The target was a bacterial bleomycin resistance protein, a member of a family that protects cells by sequestering the antibiotic. The site lay mainly on two helical stretches, with adjoining strand and loop residues.

Target sequence: MGSSPVCTITFGRVAPCLPVRDIRAAFAFYSGILGFQKVFENGDPVGFMVLKKDAAEIHLSQNRAHVATTVNVFHMFVSDIDAFHEICEAAGVRIIKALKDKDYGQRAFVLADPDGNRIDVGERRPA

The binder was a 124-residue nanobody with this starting sequence: QVQLVESGGGMVQPGGSLRLSCAASGFTFSDDLMAWVRRAPGKGPEWVSTIFQDGAYAYYADSVKGRFTISRDNAKNTLYLQMNSLKPEDTALYYCARIVIRNNGSREGALIYWGQGTQVTVSS

Predicted complex (target, then binder):
Amino acid sequence: MGSSPVCTITFGRVAPCLPVRDIRAAFAFYSGILGFQKVFENGDPVGFMVLKKDAAEIHLSQNRAHVATTVNVFHMFVSDIDAFHEICEAAGVRIIKALKDKDYGQRAFVLADPDGNRIDVGERRPA
Amino acid sequence: QVQLVESGGGMVQPGGSLRLSCAASGFTFSDDLMAWVRRAPGKGPEWVSTIFQDGAYAYYADSVKGRFTISRDNAKNTLYLQMNSLKPEDTALYYCARIVIRNNGSREGALIYWGQGTQVTVSS
């Protein structure tokens, strides 16, 4: 019995790609209010960006025809949701669902970016 | 000492216009988000508009979109609000607000510094 080659396909993190009508205005929102940093851009004029903050990564894609839905585009954990919610409220970020404790072990709220993309933000609570 | 001094309020008829100013001192004006917040009689504070540090982008409450324009002159340390097509519902005390966002270090969150406000009254 010899060793067999082991071919393992592992998946990494998933980065949501958000359609935005004006990518420069969207960058100002995600960077200036939410604290993301741009680590890549592409296009002339720029039509795509990669933004990162800590372990979080999102992509912005220019789409002037974007019409947002009422479905959350992604869920994101933050380490201090009360402080994050205070930043959002202070800056006038649209809050779709109020910050509250959920019965599934999270404290959570939903915000919208300027293009109406809805982001579900949570912090785990001890069970 | 942080100071925010609003001016330009007054009485105006519906459909009229006013321009508010806010003179800022005691901090590096261009480092911070600036906002207008209003408080109508018997109501709590209502966010009106926020402008980014360089003045290139701004966003507005739905109730004022298309009628109000926020701007800043970082060379003069002054925030402005141009209010057009005023309605009686716009009657309020208007505050200039400095928003300091801390998202690293030992304390995260936002600090808001307010001026004294300037009264806007829209009535026939």
């Amino acid at each position: 019995m010899g060793s067999s080659p082991v071919c393992t396909i592992t998946f990494g993190r998933v980065a949501p790609c958000l359609p935005v009508r004006d990518i420069r205005a969207a960058f100002a929102f995600y960077s200036g209010i939410l604290g993301f940093q741009k680590v890549f851009e592409n296009g002339d004029p720029v039509g795509f960006m990669v933004l990162k903050k800590d372990a979080a990564e999102i992509h912005l894609s220019q789409n002037r025809a974007h019409v947002a839905t009422t479905v959350n585009v992604f869920h994101m954990f933050v380490s201090d949701i009360d402080a994050f919610h205070e930043i959002c409220e202070a800056a006038g970020v649209r809050i779709i669902k109020a910050l509250k404790d959920k019965d599934y072990g999270q404290r959570a709220f939903v915000l919208a970016d300027p293009d109406g993309n809805r982001i579900d933000v949570g912090e785990r609570r001890p069970a | 000492q942080v100071q925010l001094v609003e001016s330009g309020g007054g009485m105006v008829q519906p459909g009229g216009s006013l321009r508010l100013s806010c003179a800022a001192s005691g901090f590096t004006f261009s480092d911070d988000l600036m906002a207008w917040v209003r408080r109508a009689p018997g109501k709590g504070p209502e966010w009106v508009s926020t402008i980014f540090q360089d003045g290139a982008y701004a966003y507005y409450a739905d109730s004022v979109k298309g009628r109000f324009t926020i701007s800043r002159d970082n060379a003069k340390n002054t925030l402005y609000l141009q209010m057009n097509s005023l309605k009686p519902e716009d009657t309020a005390l208007y505050y200039c607000a400095r928003i300091v966002i801390r998202n690293n270090g030992s304390r995260e969150g936002a600090l808001i510094y307010w001026g004294q406000g300037t009264q806007v009254t829209v009535s026939s």

Every structure was predicted, and every binding outcome was computed from those structures rather than measured. Residues were numbered sequentially along each chain, without an antibody numbering scheme.

At the start, the binder's CDR2 loop lay against the target between Arg24 and Ile33 and hydrogen-bonded to the backbone of target Ala91, while CDR3 covered target Ile87 and Ala90. Each design was made from, and compared with, the best one so far, called the template.

Design 1 combined Tyr57Arg in CDR2 with Arg102Ala in CDR3. Tyr57 had rested on target Arg24, Ala25 and Ala28, while Arg102 had only grazed target Ile87. Predicted binding weakened greatly relative to the template, and the binder could not be placed reliably. An arginine beside target Arg24 may have caused charge repulsion, but the effects of the two mutations could not be separated.

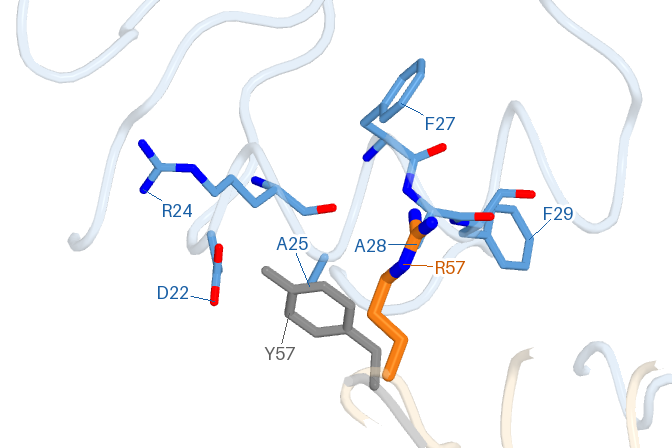
Tyr57Arg is overlaid on the template's pose near target Arg24, Ala25 and Ala28, with the old side chain gray, the new one orange and target residues blue. These views use one predicted model apiece and draw its polar contacts as dashes; only those that persist from model to model count as bonds in the text.

Design 2 introduced Ile112Trp in CDR3, where the isoleucine had lain against target Ala90. The computed verdict was much worse binding. No dependable pose emerged, possibly because the indole was too bulky to fit against the helix.

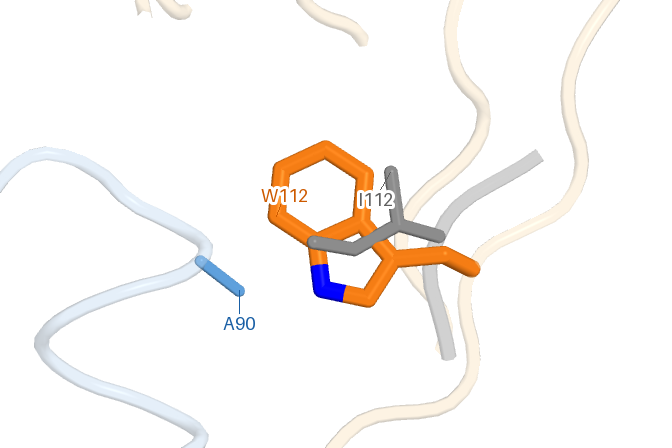
Ile112Trp is shown with target Ala90.

Design 3 carried Ile99Met, at another CDR3 residue in contact with target Ala90. With this mutation, the binder's predicted hold was essentially unchanged, and the template was retained. The pose shifted: Met99 touched target Ala90 and Ala91, binder Leu33 reached target Ile33, and framework Trp47 met target Ala91 and hydrogen-bonded to its backbone. Binder Ala110 left target Ile87, which may have offset these gains.

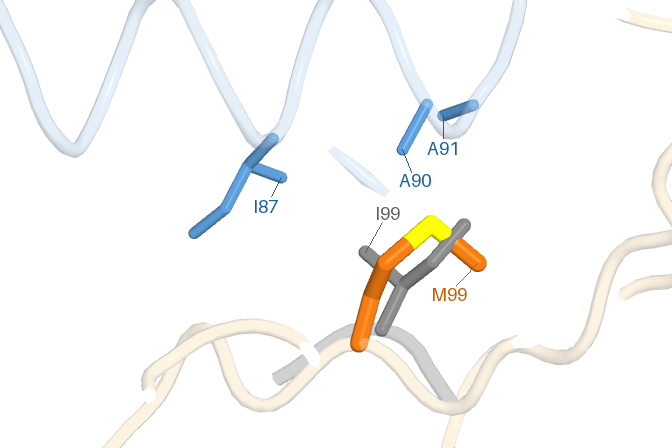
Ile99Met is shown near target Ile87, Ala90 and Ala91, with the old binder overlaid on the new pose.

Design 4 made the CDR2 mutation Thr50Val, at a residue that had hydrogen-bonded to the backbone of target Ala91. In the prediction, it appeared to compromise binding severely and left no reliable pose. Valine has nearly the shape of threonine but no hydroxyl, so loss of that bond was the likely cause.

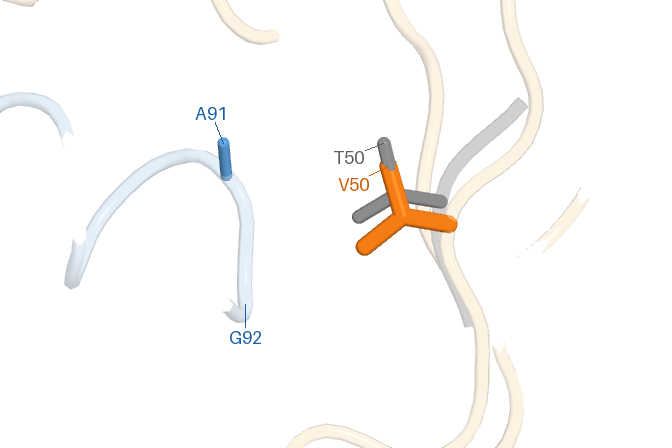
Thr50Val is shown with target Ala91 and Gly92.

In design 5, Tyr57Glu replaced the ring that had covered target Arg24, Ala25 and Ala28. Predicted binding went down sharply, and the binder's placement became uncertain. Although glutamate could in principle pair with target Arg24, this patch probably needed the broad surface of a ring more than a complementary charge.

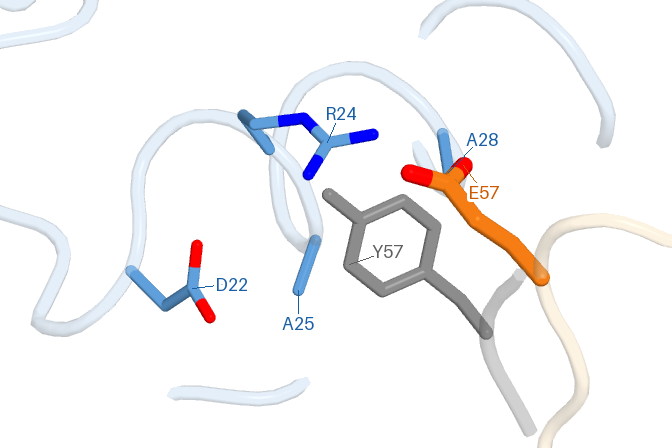
Tyr57Glu is shown with target Asp22, Arg24, Ala25 and Ala28.

Design 6 modified CDR3 through Leu111Arg, where the leucine had made no consistent target contact. Predicted affinity rose, and this design became the template. Arg111 only brushed target Ile87, but the pose shifted, bringing binder Leu33 onto target Ile33 and giving binder Trp47 both packing and a backbone hydrogen bond at target Ala91. The benefit was probably indirect. Design 3 had gained the same contacts, but at the expense of the one made by binder Ala110.

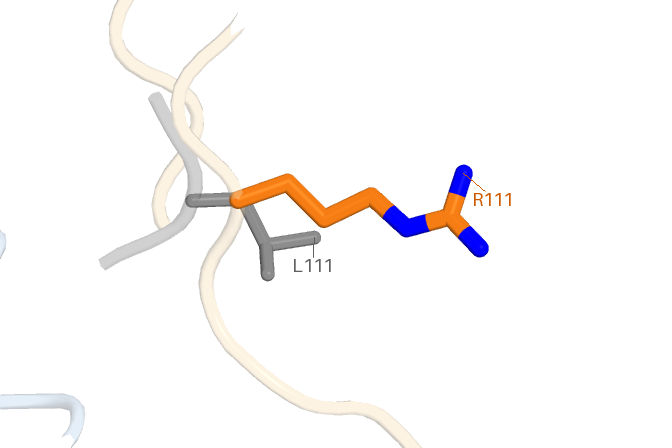
Leu111Arg is shown with the old binder overlaid on the new pose and no target residue near enough to draw.

Design 7 carried Tyr57Phe, removing the hydroxyl from a ring that now sat on target Ala25 and Ala28. Predicted binding was about the same as for the template, which was kept. Phe57 covered both alanines and target Arg24, while binder Ala110 lost contact with target Ile87. Together with design 5, this suggested that the ring mattered more than its hydroxyl.

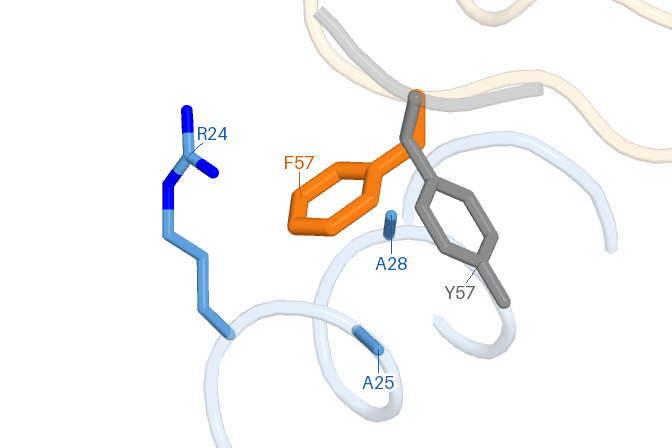
Tyr57Phe is shown with target Arg24, Ala25 and Ala28.

Design 8 introduced Ile112Tyr, where the template's isoleucine had nestled against target Glu86, Ile87 and Ala90. The computed verdict was far poorer binding, with no trustworthy pose. As with tryptophan, a large aromatic side chain seemed not to fit this close to the helix.

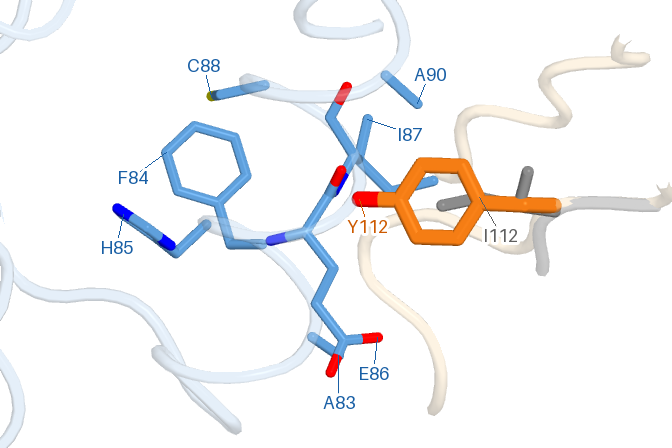
Ile112Tyr is overlaid on the template's pose near target Glu86, Ile87 and Ala90.

Design 9 paired Val100Leu with Ala110Asn in CDR3. Val100 had lightly touched target Ile87, and Ala110 had packed against it. With both mutations, the modelled hold on the target was about the same, and the pair was not adopted. Asn110 kept the Ile87 contact, whereas Leu100 had no stable partner. This design alone could not distinguish two neutral mutations from opposing ones.

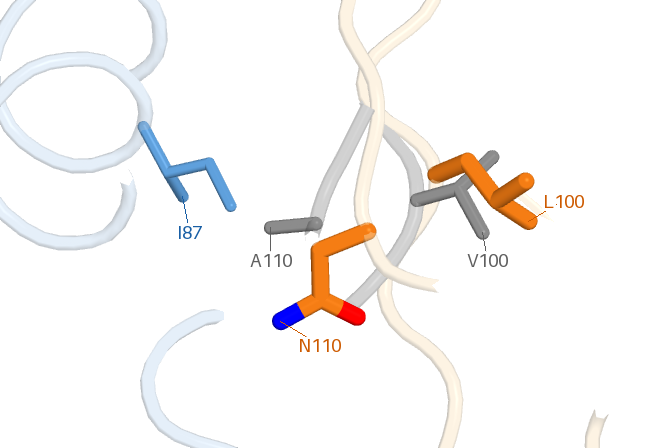
Val100Leu and Ala110Asn are shown with target Ile87.

Design 10 combined Ala35Gly in CDR1 with Ile99Leu in CDR3. Ala35 had skimmed target Ala90, and Ile99 had contacted target Ile87, Ala90 and Ala91. The pair appeared to compromise predicted binding badly. Leu99 retained both alanines but lost Ile87, and Gly35 made no lasting contact. Altered branching at position 99 or a more flexible backbone at position 35 could have been responsible.

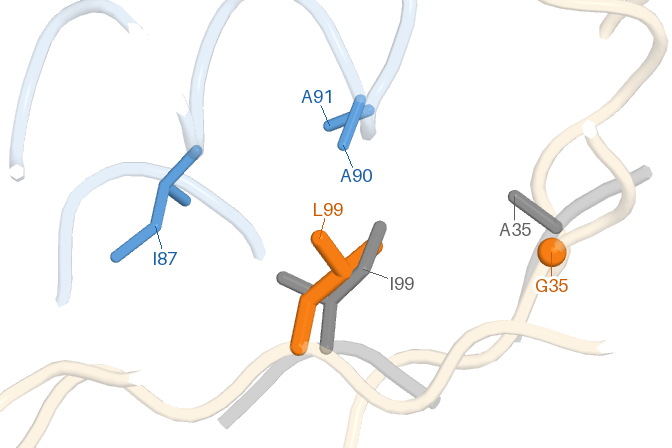
Ala35Gly and Ile99Leu are shown with target Ile87, Ala90 and Ala91.

Design 11 carried Gln53Leu and Tyr59Phe in CDR2. Gln53 had hydrogen-bonded to the backbone of target Gly32, and Tyr59 to that of target Ala91 while also touching target Ile33 and Gly92. Expected binding went down. Leu53 made no regular contact, and Phe59 kept only target Ile33. Both mutations removed a polar group that had bonded to the target, and either loss may have contributed.

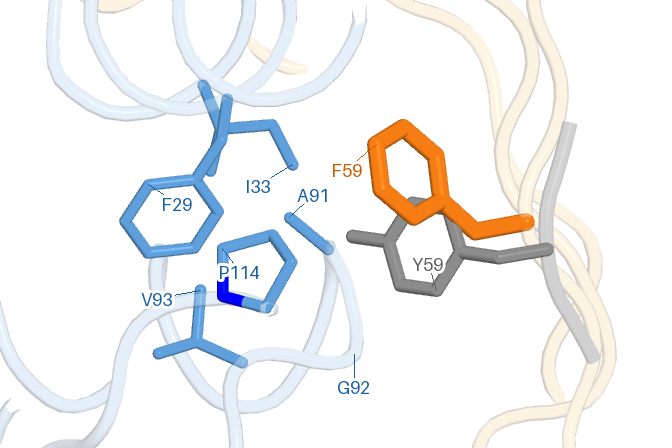
Tyr59Phe is shown with target Ile33, Ala91 and Gly92.

Design 12 altered the binder through Leu33Phe in CDR1 and Val100Ile in CDR3. Leu33 had leaned on target Ile33, and Val100 had grazed target Ile87. Predicted affinity fell. Phe33 spread over target Gly32, Ile33 and Ala91, but binder Phe52 lost its packing on Gly32 and binder Gln53 its hydrogen bond there. The added ring may have crowded CDR2, although Ile100, which had no steady contact, could also have played a part.

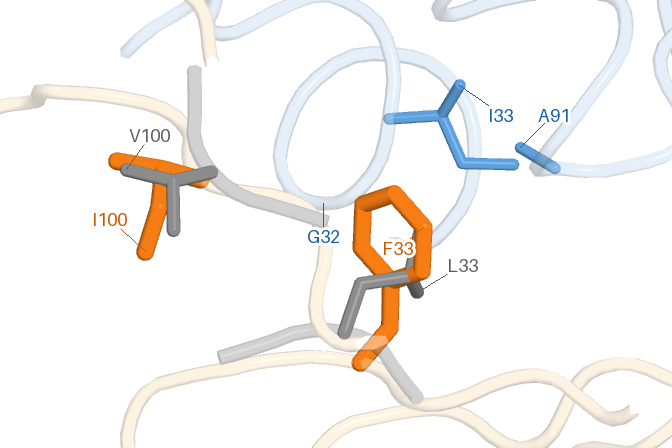
Leu33Phe and Val100Ile are shown with target Gly32, Ile33 and Ala91.

Design 13 carried Ala110Asn alone, at the CDR3 alanine that had rested on target Ile87. Predicted binding improved relative to the template, and the mutation was carried forward. Asn110 stayed on Ile87 while binder Ile101 left it, and the backbone of binder Arg102 gained a hydrogen bond to target Lys53. The asparagine may have rearranged the loop to allow that bond. The comparison also implied that Val100Leu had cancelled the benefit in design 9.

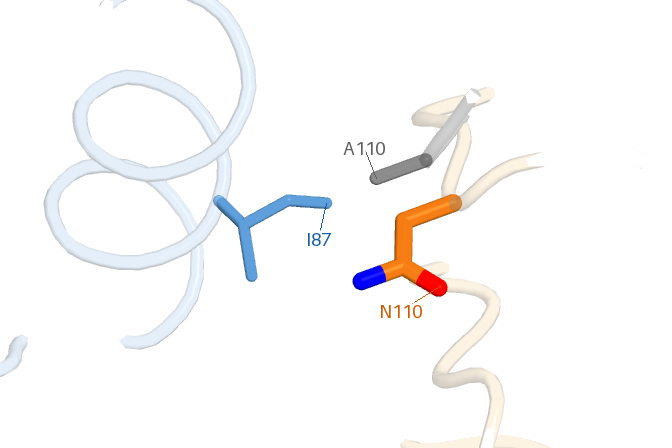
Ala110Asn is shown with target Ile87.

Design 14 combined Leu33Ala in CDR1 with Phe52Leu in CDR2. Leu33 had contacted target Ile33, and Phe52 had covered target Ala28, Phe29, Gly32 and Ile33. With these mutations the predicted hold tightened, giving a new template. Ala33 just reached target Gly32, and Leu52 kept all of the phenylalanine's partners except Phe29. Binder Ile101 gained packing on target Leu34, Lys53 and Phe84. Meanwhile, binder Tyr57 lost contact with target Arg24, and binder Tyr59 lost its bond to target Ala91 and its contact with Gly92. Together, the smaller side chains may have let CDR3 settle onto a largely hydrophobic patch.

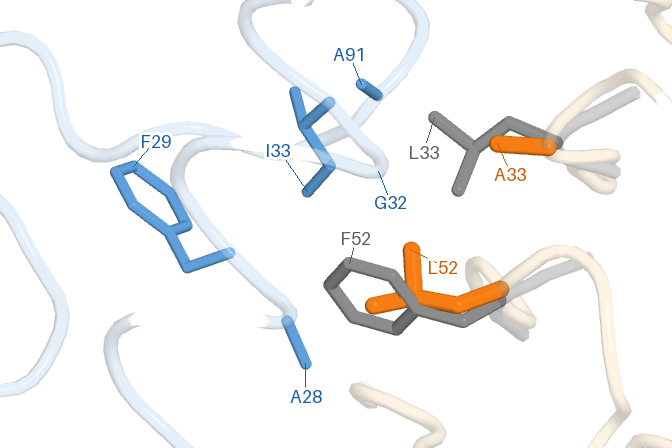
Leu33Ala and Phe52Leu are shown with target Ala28, Phe29, Gly32, Ile33 and Ala91.

Design 15 introduced Leu52Met, where the leucine had sat against target Ala28, Gly32 and Ile33. The mutation appeared to compromise computed binding and was not kept. Met52 exchanged Gly32 for target Phe29, and binder Gln53 lost both its packing and its hydrogen bond at Gly32. Binder Tyr57, Tyr59 and Ile101 gained contacts with target Arg24, Pro114 and Gly35, respectively, but these apparently did not make up for the losses around Gly32.

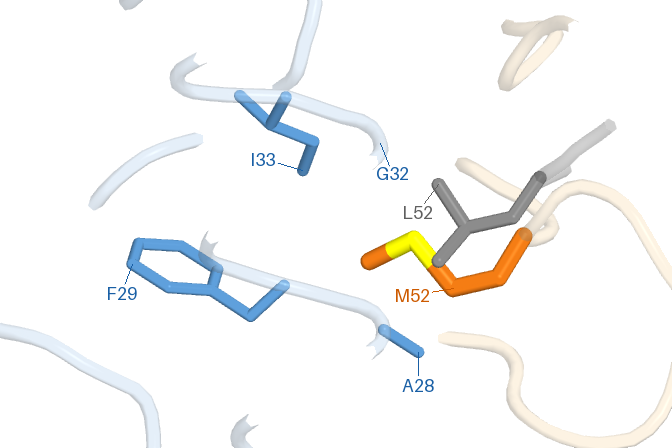
Leu52Met is shown with target Ala28, Phe29, Gly32 and Ile33.

Design 14 ranked highest in the series. It differed from the start by Leu33Ala, Phe52Leu, Ala110Asn and Leu111Arg, and was predicted to bind far better, with a confidently modelled interface.

Final sequence: QVQLVESGGGMVQPGGSLRLSCAASGFTFSDDAMAWVRRAPGKGPEWVSTILQDGAYAYYADSVKGRFTISRDNAKNTLYLQMNSLKPEDTALYYCARIVIRNNGSREGNRIYWGQGTQVTVSS

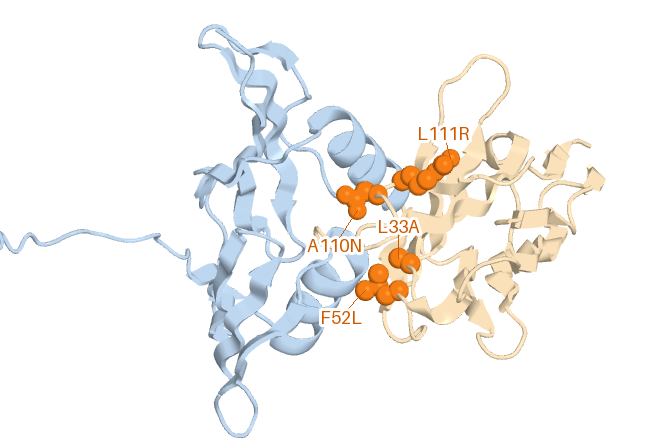
The final complex is shown with the target pale blue, the binder pale orange and the side chains that differ from the start as orange spheres.

Overall, the predictions favored compact hydrophobic side chains against the target's helices, supported by hydrogen bonds to its backbone. Binder Ile99, Ile112 and framework Trp114 covered the helical face between target Glu86 and Ala91, while binder Trp47 and the hydroxyl of Thr50 bonded to Ala91. On the other helix, the preferred arrangement was an aromatic ring at binder position 57 over target Ala25 and Ala28, binder Leu52 paired with a small residue at position 33, and binder Gln53 bonded to target Gly32. In CDR3, Ile101 packed against target Leu34, Lys53 and Phe84, and the backbones of Arg102 and Asn104 bonded to target Lys53 and Asp54, respectively. The polar binder residues Asn110 and Arg111 seemed to help through positioning.

The predictions argued against large aromatics at binder position 112, a charged replacement for the ring at 57, loss of the hydroxyl at 50 and methionine at 52. Ala35Gly with Ile99Leu, Gln53Leu with Tyr59Phe, and Leu33Phe with Val100Ile were also disfavored, although these were tested only as pairs.